# Designing a minibinder for a Nostocales nucleotidyl transferase domain

The target is a polymerase nucleotidyl transferase domain-containing protein from Nostocales.

Target sequence: MKHPKLEEIMQELCNNLLETYQDQLIAVILFGSQARGDATPDSDFDVLVILKDLVQATKEIEKIGFFLSPLCLKYSVVISNLFYSLSRFEKEQIMLIQNIKKEGIYFYEQRTRVSSTKSSR

Starting binder, 70 residues: MTEQEKLVKAAVDRAYNALVESNSLEALRKRTLKEGLALQDAGVSPELIRDFFVATQIIHQEFVERKARQ

Computed backbone of the complex, before any changes:
């Protein structure tokens, strides 16, 4: 199953990410059990955040902490955010990224980045 | 180190230990939620609760990156 407030949680997350990153935000992709629809009541949210440029993922985690902790407590969930640059996401061959490309659900995708082949997602 | 900072450090340690003992990100995430709610109930400042979640997110990121390279 999926979290009953999945859309509300993801919309609030995306709104905060957009406010933080503006044109640097390329995509927000839900993956894992919430994306597959096999979540349990205790399942958290696995989210891939794609930025135009990325130097240090730990710096981005620190940056979003200002809004993320109150968001998680508000809904009593954990949202685990992974940060990739666009170029790394496009080139990475590891199983995690391949699964995200196959099963991930886009909750945000920057228009100037999106090709016609991705509009059906 | 203040008393609230000691509570946060202990909570991070417990969440990290949940990961190490189980080798499971699910265990880390479940313990993170439990500990975050407990810190809130104990009246720990929002800034320190934020630091707690930041620390556990970094642990999560490092674990995923380490596994990705195996």
């Amino acid at each position: 199953m999926k979290h009953p407030k999945l859309e509300e949680i993801m919309q609030e997350l995306c709104n905060n990410l957009l406010e933080t990153y503006q044109d640097q935000l390329i995509a927000v992709i839900l993956f894992g059990s919430q994306a597959r629809g096999d979540a349990t009541p205790d399942s958290d949210f696995d989210v891939l955040v794609i930025l135009k440029d990325l130097v240090q993922a730990t710096k981005e985690i620190e940056k979003i902490g200002f809004f993320l902790s109150p968001l998680c407590l508000k809904y009593s969930v954990v949202i685990s955010n992974l940060f990739y640059s666009l170029s790394r996401f496009e080139k990475e061959q590891i199983m995690l990224i391949q699964n995200i490309k196959k099963e991930g659900i886009y909750f945000y995708e920057q228009r100037t980045r999106v090709s016609s082949t991705k509009s059906s997602r | 180190m203040t008393e609230q900072e000691k509570l946060v450090k202990a909570a991070v340690d417990r969440a990290y230990n949940a990961l190490v003992e189980s080798n499971s990100l699910e265990a880390l995430r479940k313990r993170t939620l439990k500990e975050g709610l407990a810190l809130q109930d104990a009246g720990v400042s929002p800034e320190l609760i934020r630091d707690f979640f930041v620390a556990t997110q970094i642990i999560h990121q490092e674990f995923v990156e380490r596994k990705a390279r195996q």

All structures and mutation effects here come from computation, not from experiment.

## Around the target's I61 to V78 stretch

Changing Q to H at position 40 weakens predicted affinity, so the starting design remains the parent, the best design so far. Both side chains sit on the binder's helix 2 and rest against target L73. A flexible glutamine may fit there more easily than a rigid ring, but the contacts don't settle it.

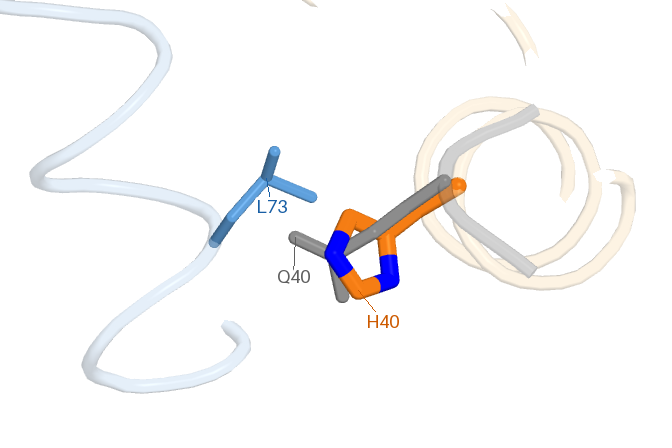
Q to H at position 40 beside target L73, with the old side chain in gray, the new one in orange and target residues in blue. Only one of the repeated predictions is pictured each time, with dashes for its possible hydrogen bonds; only those that persist from model to model count as bonds in the text.

With Q to R at position 57, on helix 3, the binder is predicted to grip worse, and the parent stays. Glutamine lies against target I61 and L68 and hydrogen bonds to the backbone of I79 and N81. Arginine loses the N81 bond, and binder L33 slips off target V77. An amide can both donate and accept hydrogen bonds, which probably suits this exposed backbone better than arginine, a donor only.

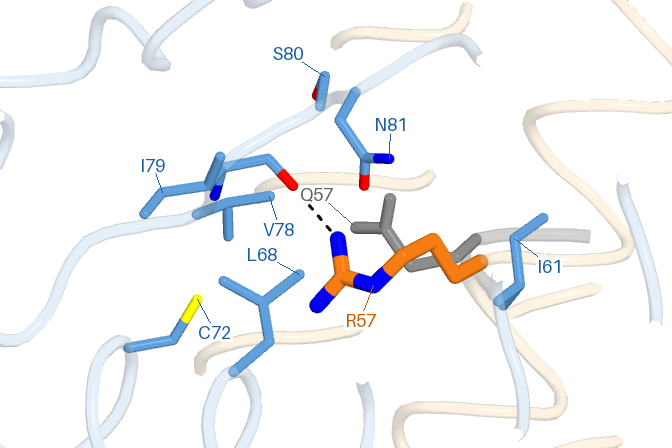
Q to R at position 57, with target I61, L68, I79 and N81.

The predicted outcome for R to E at position 50 is a gain, and this variant becomes the parent. Both residues reach from helix 3 to target G65 and F66, but glutamate adds a hydrogen bond to the F66 backbone, a plausible source of the improvement.

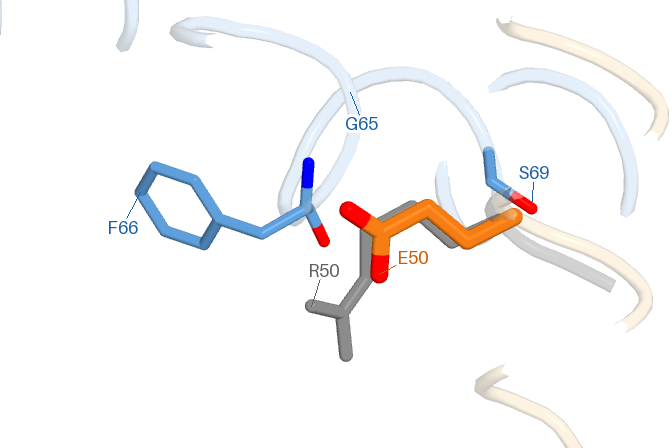
R to E at position 50, with target G65, F66 and S69.

Carrying L to K at position 33, the binder forms a weaker predicted interaction than the parent, so the mutation is dropped. Leucine on helix 2 covers target S76, V77 and V78. Lysine keeps V78 and hydrogen bonds to the S76 backbone, but gives up V77, while binder F53 loses target C72. New contacts form along helix 3, yet apparently don't repay the lost hydrophobic packing.

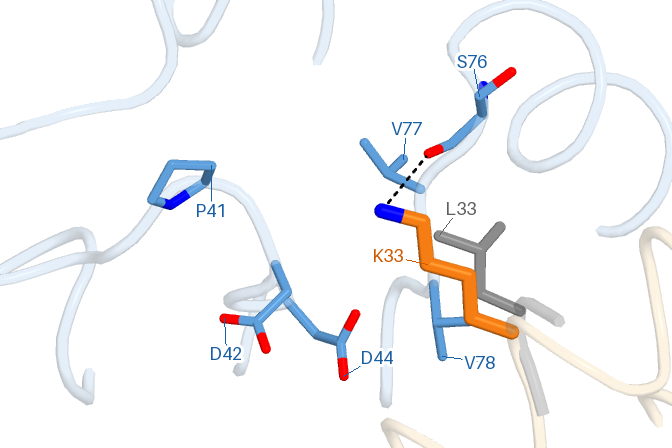
L to K at position 33, with target S76, V77 and V78.

Next come L to Y at position 33 and F to W at position 53 together. The prediction is much reduced binding, and neither is kept. Tyrosine retains only target V78. On helix 3, phenylalanine sits against target S69, C72 and L73, whereas tryptophan trades C72 and L73 for V78. Binder R29 also loses V78. The larger rings may crowd this patch, though the blame can't be divided between them.

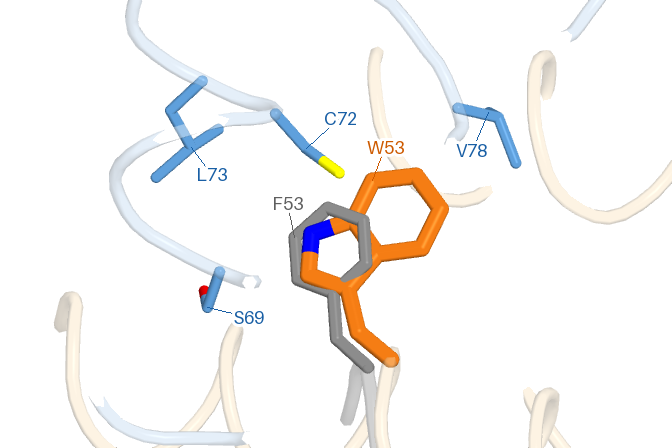
F to W at position 53, with target S69, C72, L73 and V78.

## Helix 3 along the target's A57 to G65 stretch

Swapping I to K at position 58 improves predicted affinity and gives a new parent. Lysine preserves isoleucine's contacts with target T58 and I61, then reaches E62 and forms a salt bridge. Its hydrocarbon stem seems to do the packing while its charged tip pairs with the acid.

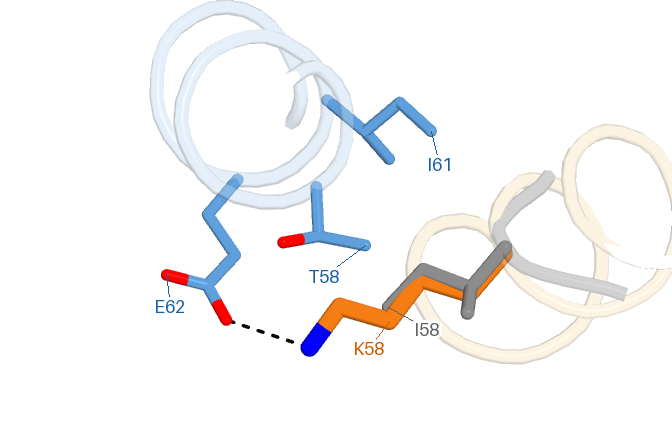
I to K at position 58, with target T58, I61 and E62.

With V to R at position 54 and V to T at position 64, the modelled grip is far worse, and the parent stands. Where valine simply touches target E62, arginine adds a salt bridge, a backbone hydrogen bond and contact with G65. Threonine, like valine, meets target L82. However, binder E50 loses its bond to the target's F66 backbone. That loss, or a polar group against L82, could be responsible, but the pair doesn't separate them.

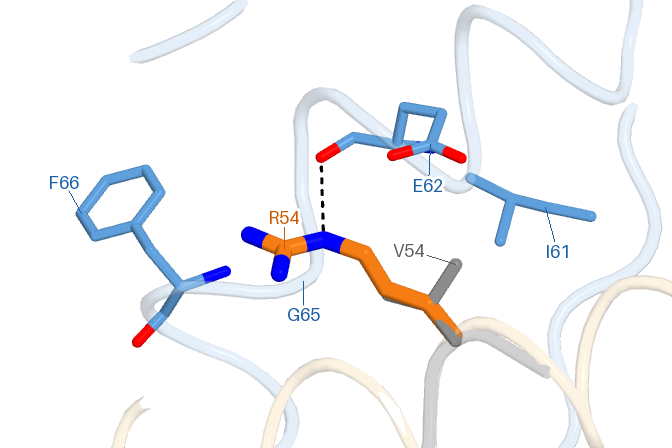
V to R at position 54, with target E62, G65 and F66.

For Q to H at position 61 plus A to N at position 68, the computed result is a gain, and both enter the parent. Histidine keeps glutamine's contact with target I61 but leaves A57, and asparagine touches target I94 as alanine does. Binder K30 also loses its salt bridge to target D42. These contacts don't explain the gain, and neither mutation can claim it alone.

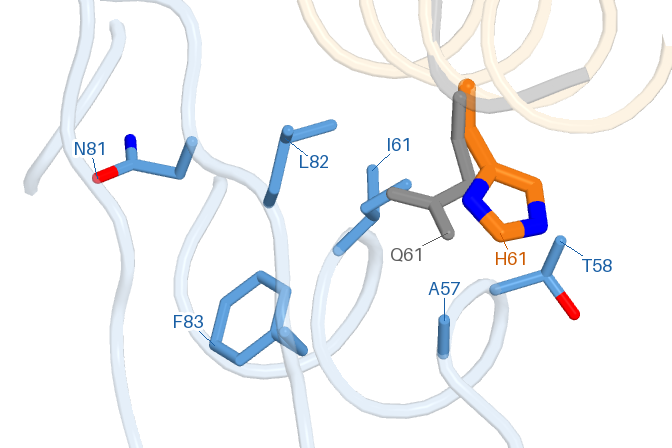
Q to H at position 61, with target A57, T58 and I61.

## Helix 2 and the target's acidic loop

Carrying R to S at position 29, the binder has a stronger predicted interaction and becomes the parent. Arginine forms salt bridges with target D44 and D46. Serine gives those up, hydrogen bonds to D44 and still touches V78, while binder K30 regains contact with target D42. Arginine's bulk may cost more here than its charge earns.

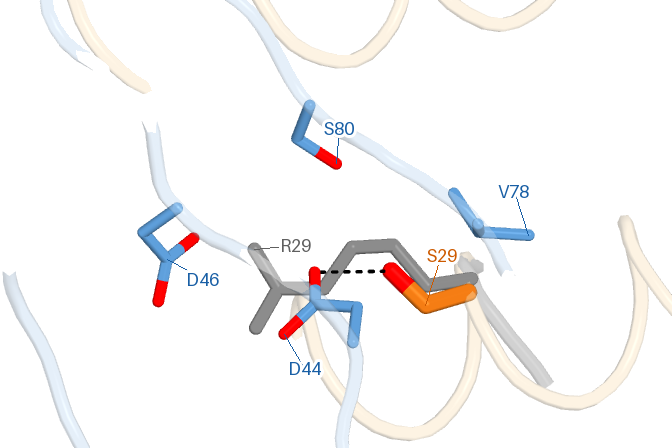
R to S at position 29, with target D44, D46 and V78.

Trying E to N at position 26 does essentially nothing to predicted binding, so the parent keeps E26. Glutamate only grazes target T40, and asparagine only grazes D42, suggesting a peripheral position. Binder H61 picks up target L82 and a hydrogen bond to the F83 backbone, without evident benefit.

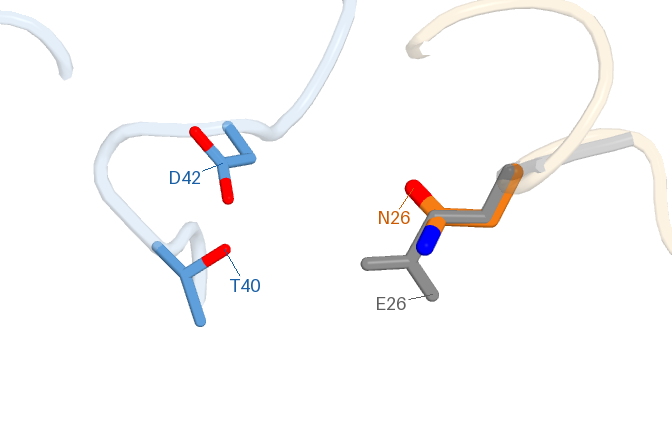
E to N at position 26, with target T40 and D42.

## Helix 3 from the target's R88 to its C72

Shortening E to D at position 65 leaves predicted affinity about as it is, and the parent is unchanged. Glutamate forms a salt bridge with target R88, which aspartate hardly reaches. That bridge appears to contribute little.

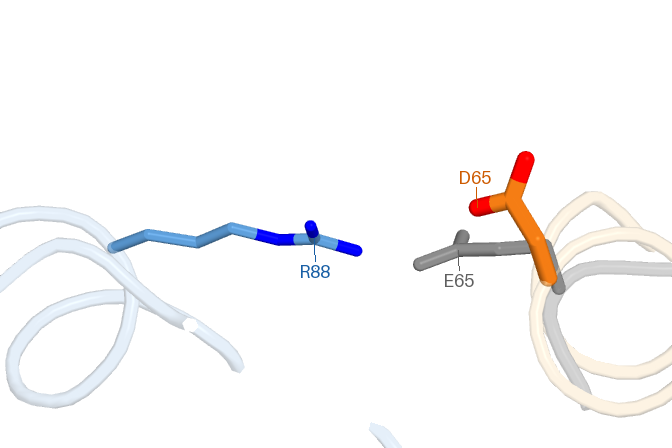
E to D at position 65, with target R88.

With K to L at position 58, the binder is predicted to grip far worse, and lysine stays. The variant can't be placed on the target with confidence, so there are no new contacts to read. Leucine cannot form the salt bridge to target E62, but neither could the original isoleucine, which did dock. Charge alone is therefore unlikely to explain so large a drop.

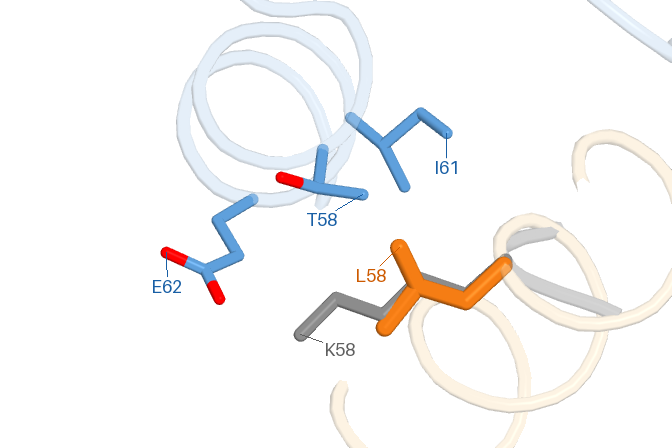
K to L at position 58, laid onto the parent's pose, with target T58, I61 and E62.

The predicted result of H to T at position 60 with V to I at position 64 is a loss, so both are set aside. Histidine lies across target S80 and L82, while threonine just brushes S80. Isoleucine keeps valine's contact with L82. Reduced coverage of this target strand is a likely cause, though neither mutation is tested alone.

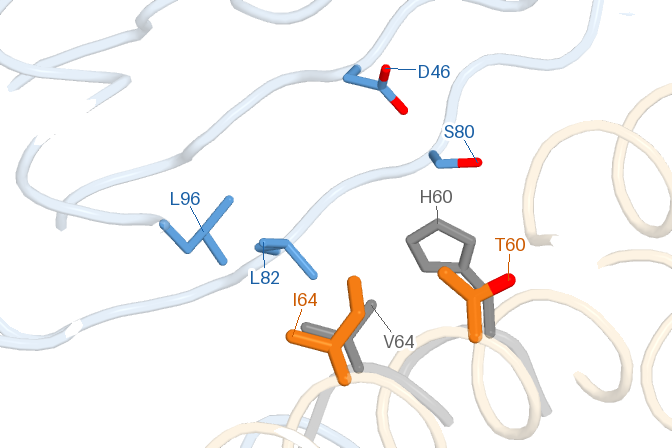
H to T at position 60 and V to I at position 64, with target S80 and L82.

Carrying F to H at position 53, the binder has a far weaker predicted interaction than the parent, which stays. No reliable docked structure emerges. Phenylalanine covers target S69, C72 and L73, and a smaller, more polar ring is probably a poor match for that largely hydrophobic surface.

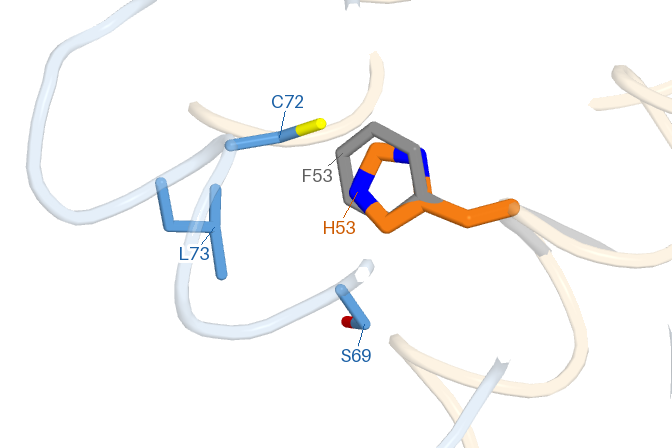
F to H at position 53, laid onto the parent's pose, with target S69, C72 and L73.

## Beside the target's D44 and I61

Trimming S to G at position 29 makes little difference to predicted binding, and serine remains. Glycine loses the hydrogen bond to target D44 and scarcely touches D44 or V78. This suggests that serine's advantage over arginine comes more from being small than from that bond.

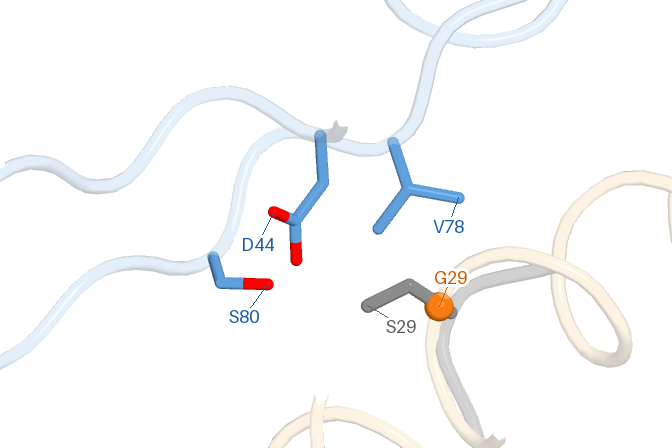
S to G at position 29, with target D44 and V78.

Changing H to M at position 61 leaves predicted affinity roughly level, so histidine stays. Methionine extends the contact from target I61 to A57 and T58, but binder K58 loses its own hold on T58. The two changes may offset each other.

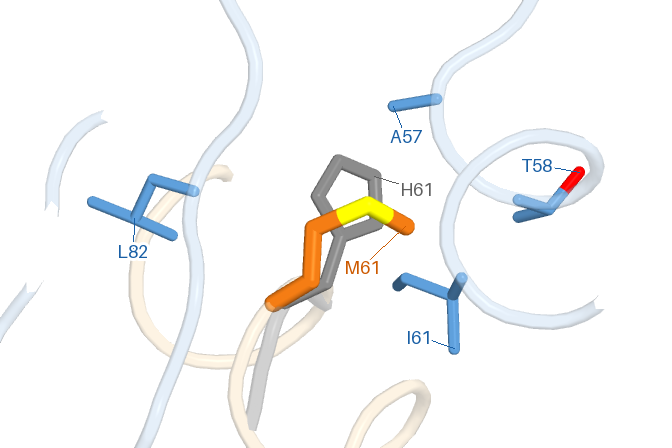
H to M at position 61, with target A57, T58 and I61.

## What this target wants

The best design carries R to S at position 29, R to E at 50, I to K at 58, Q to H at 61 and A to N at 68. It has a confidently modelled interface and is predicted to bind far better than the start.

Final sequence: MTEQEKLVKAAVDRAYNALVESNSLEALSKRTLKEGLALQDAGVSPELIEDFFVATQKIHHEFVERKNRQ

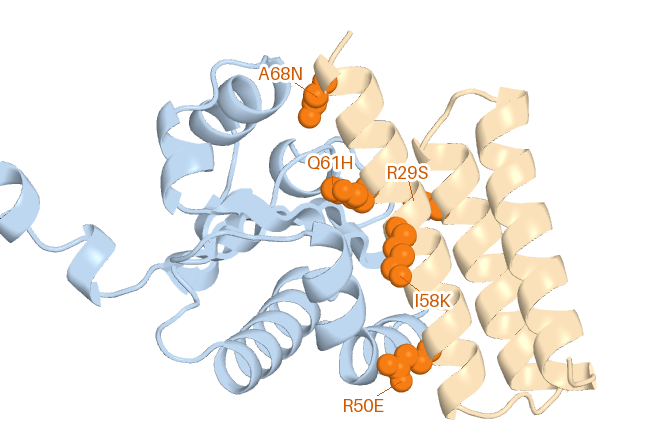
The final complex, with the target in pale blue, the binder in pale orange and side chains that differ from the start as orange spheres.

The predictions favor a hydrophobic center, with binder F53 on target C72 and L73 and binder L33 beside target V77. Around it they favor well-placed polar groups: Q57 bonding to the target's I79 and N81 backbone, E50 to its F66 backbone, and K58 pairing with its E62. Position 29 does best small, and position 40 prefers glutamine to histidine. Binder V54, H60 and V64 look worth keeping, though they were changed only in paired mutations. Positions 26, 61 and 65 appear more forgiving.

The predictions argue against lysine at 33, histidine at 53, larger rings at both together, arginine at 57 and leucine at 58. They also caution against chasing salt bridges: the binder improves in the model when R29 and its bridges go, and barely notices losing the one to target R88.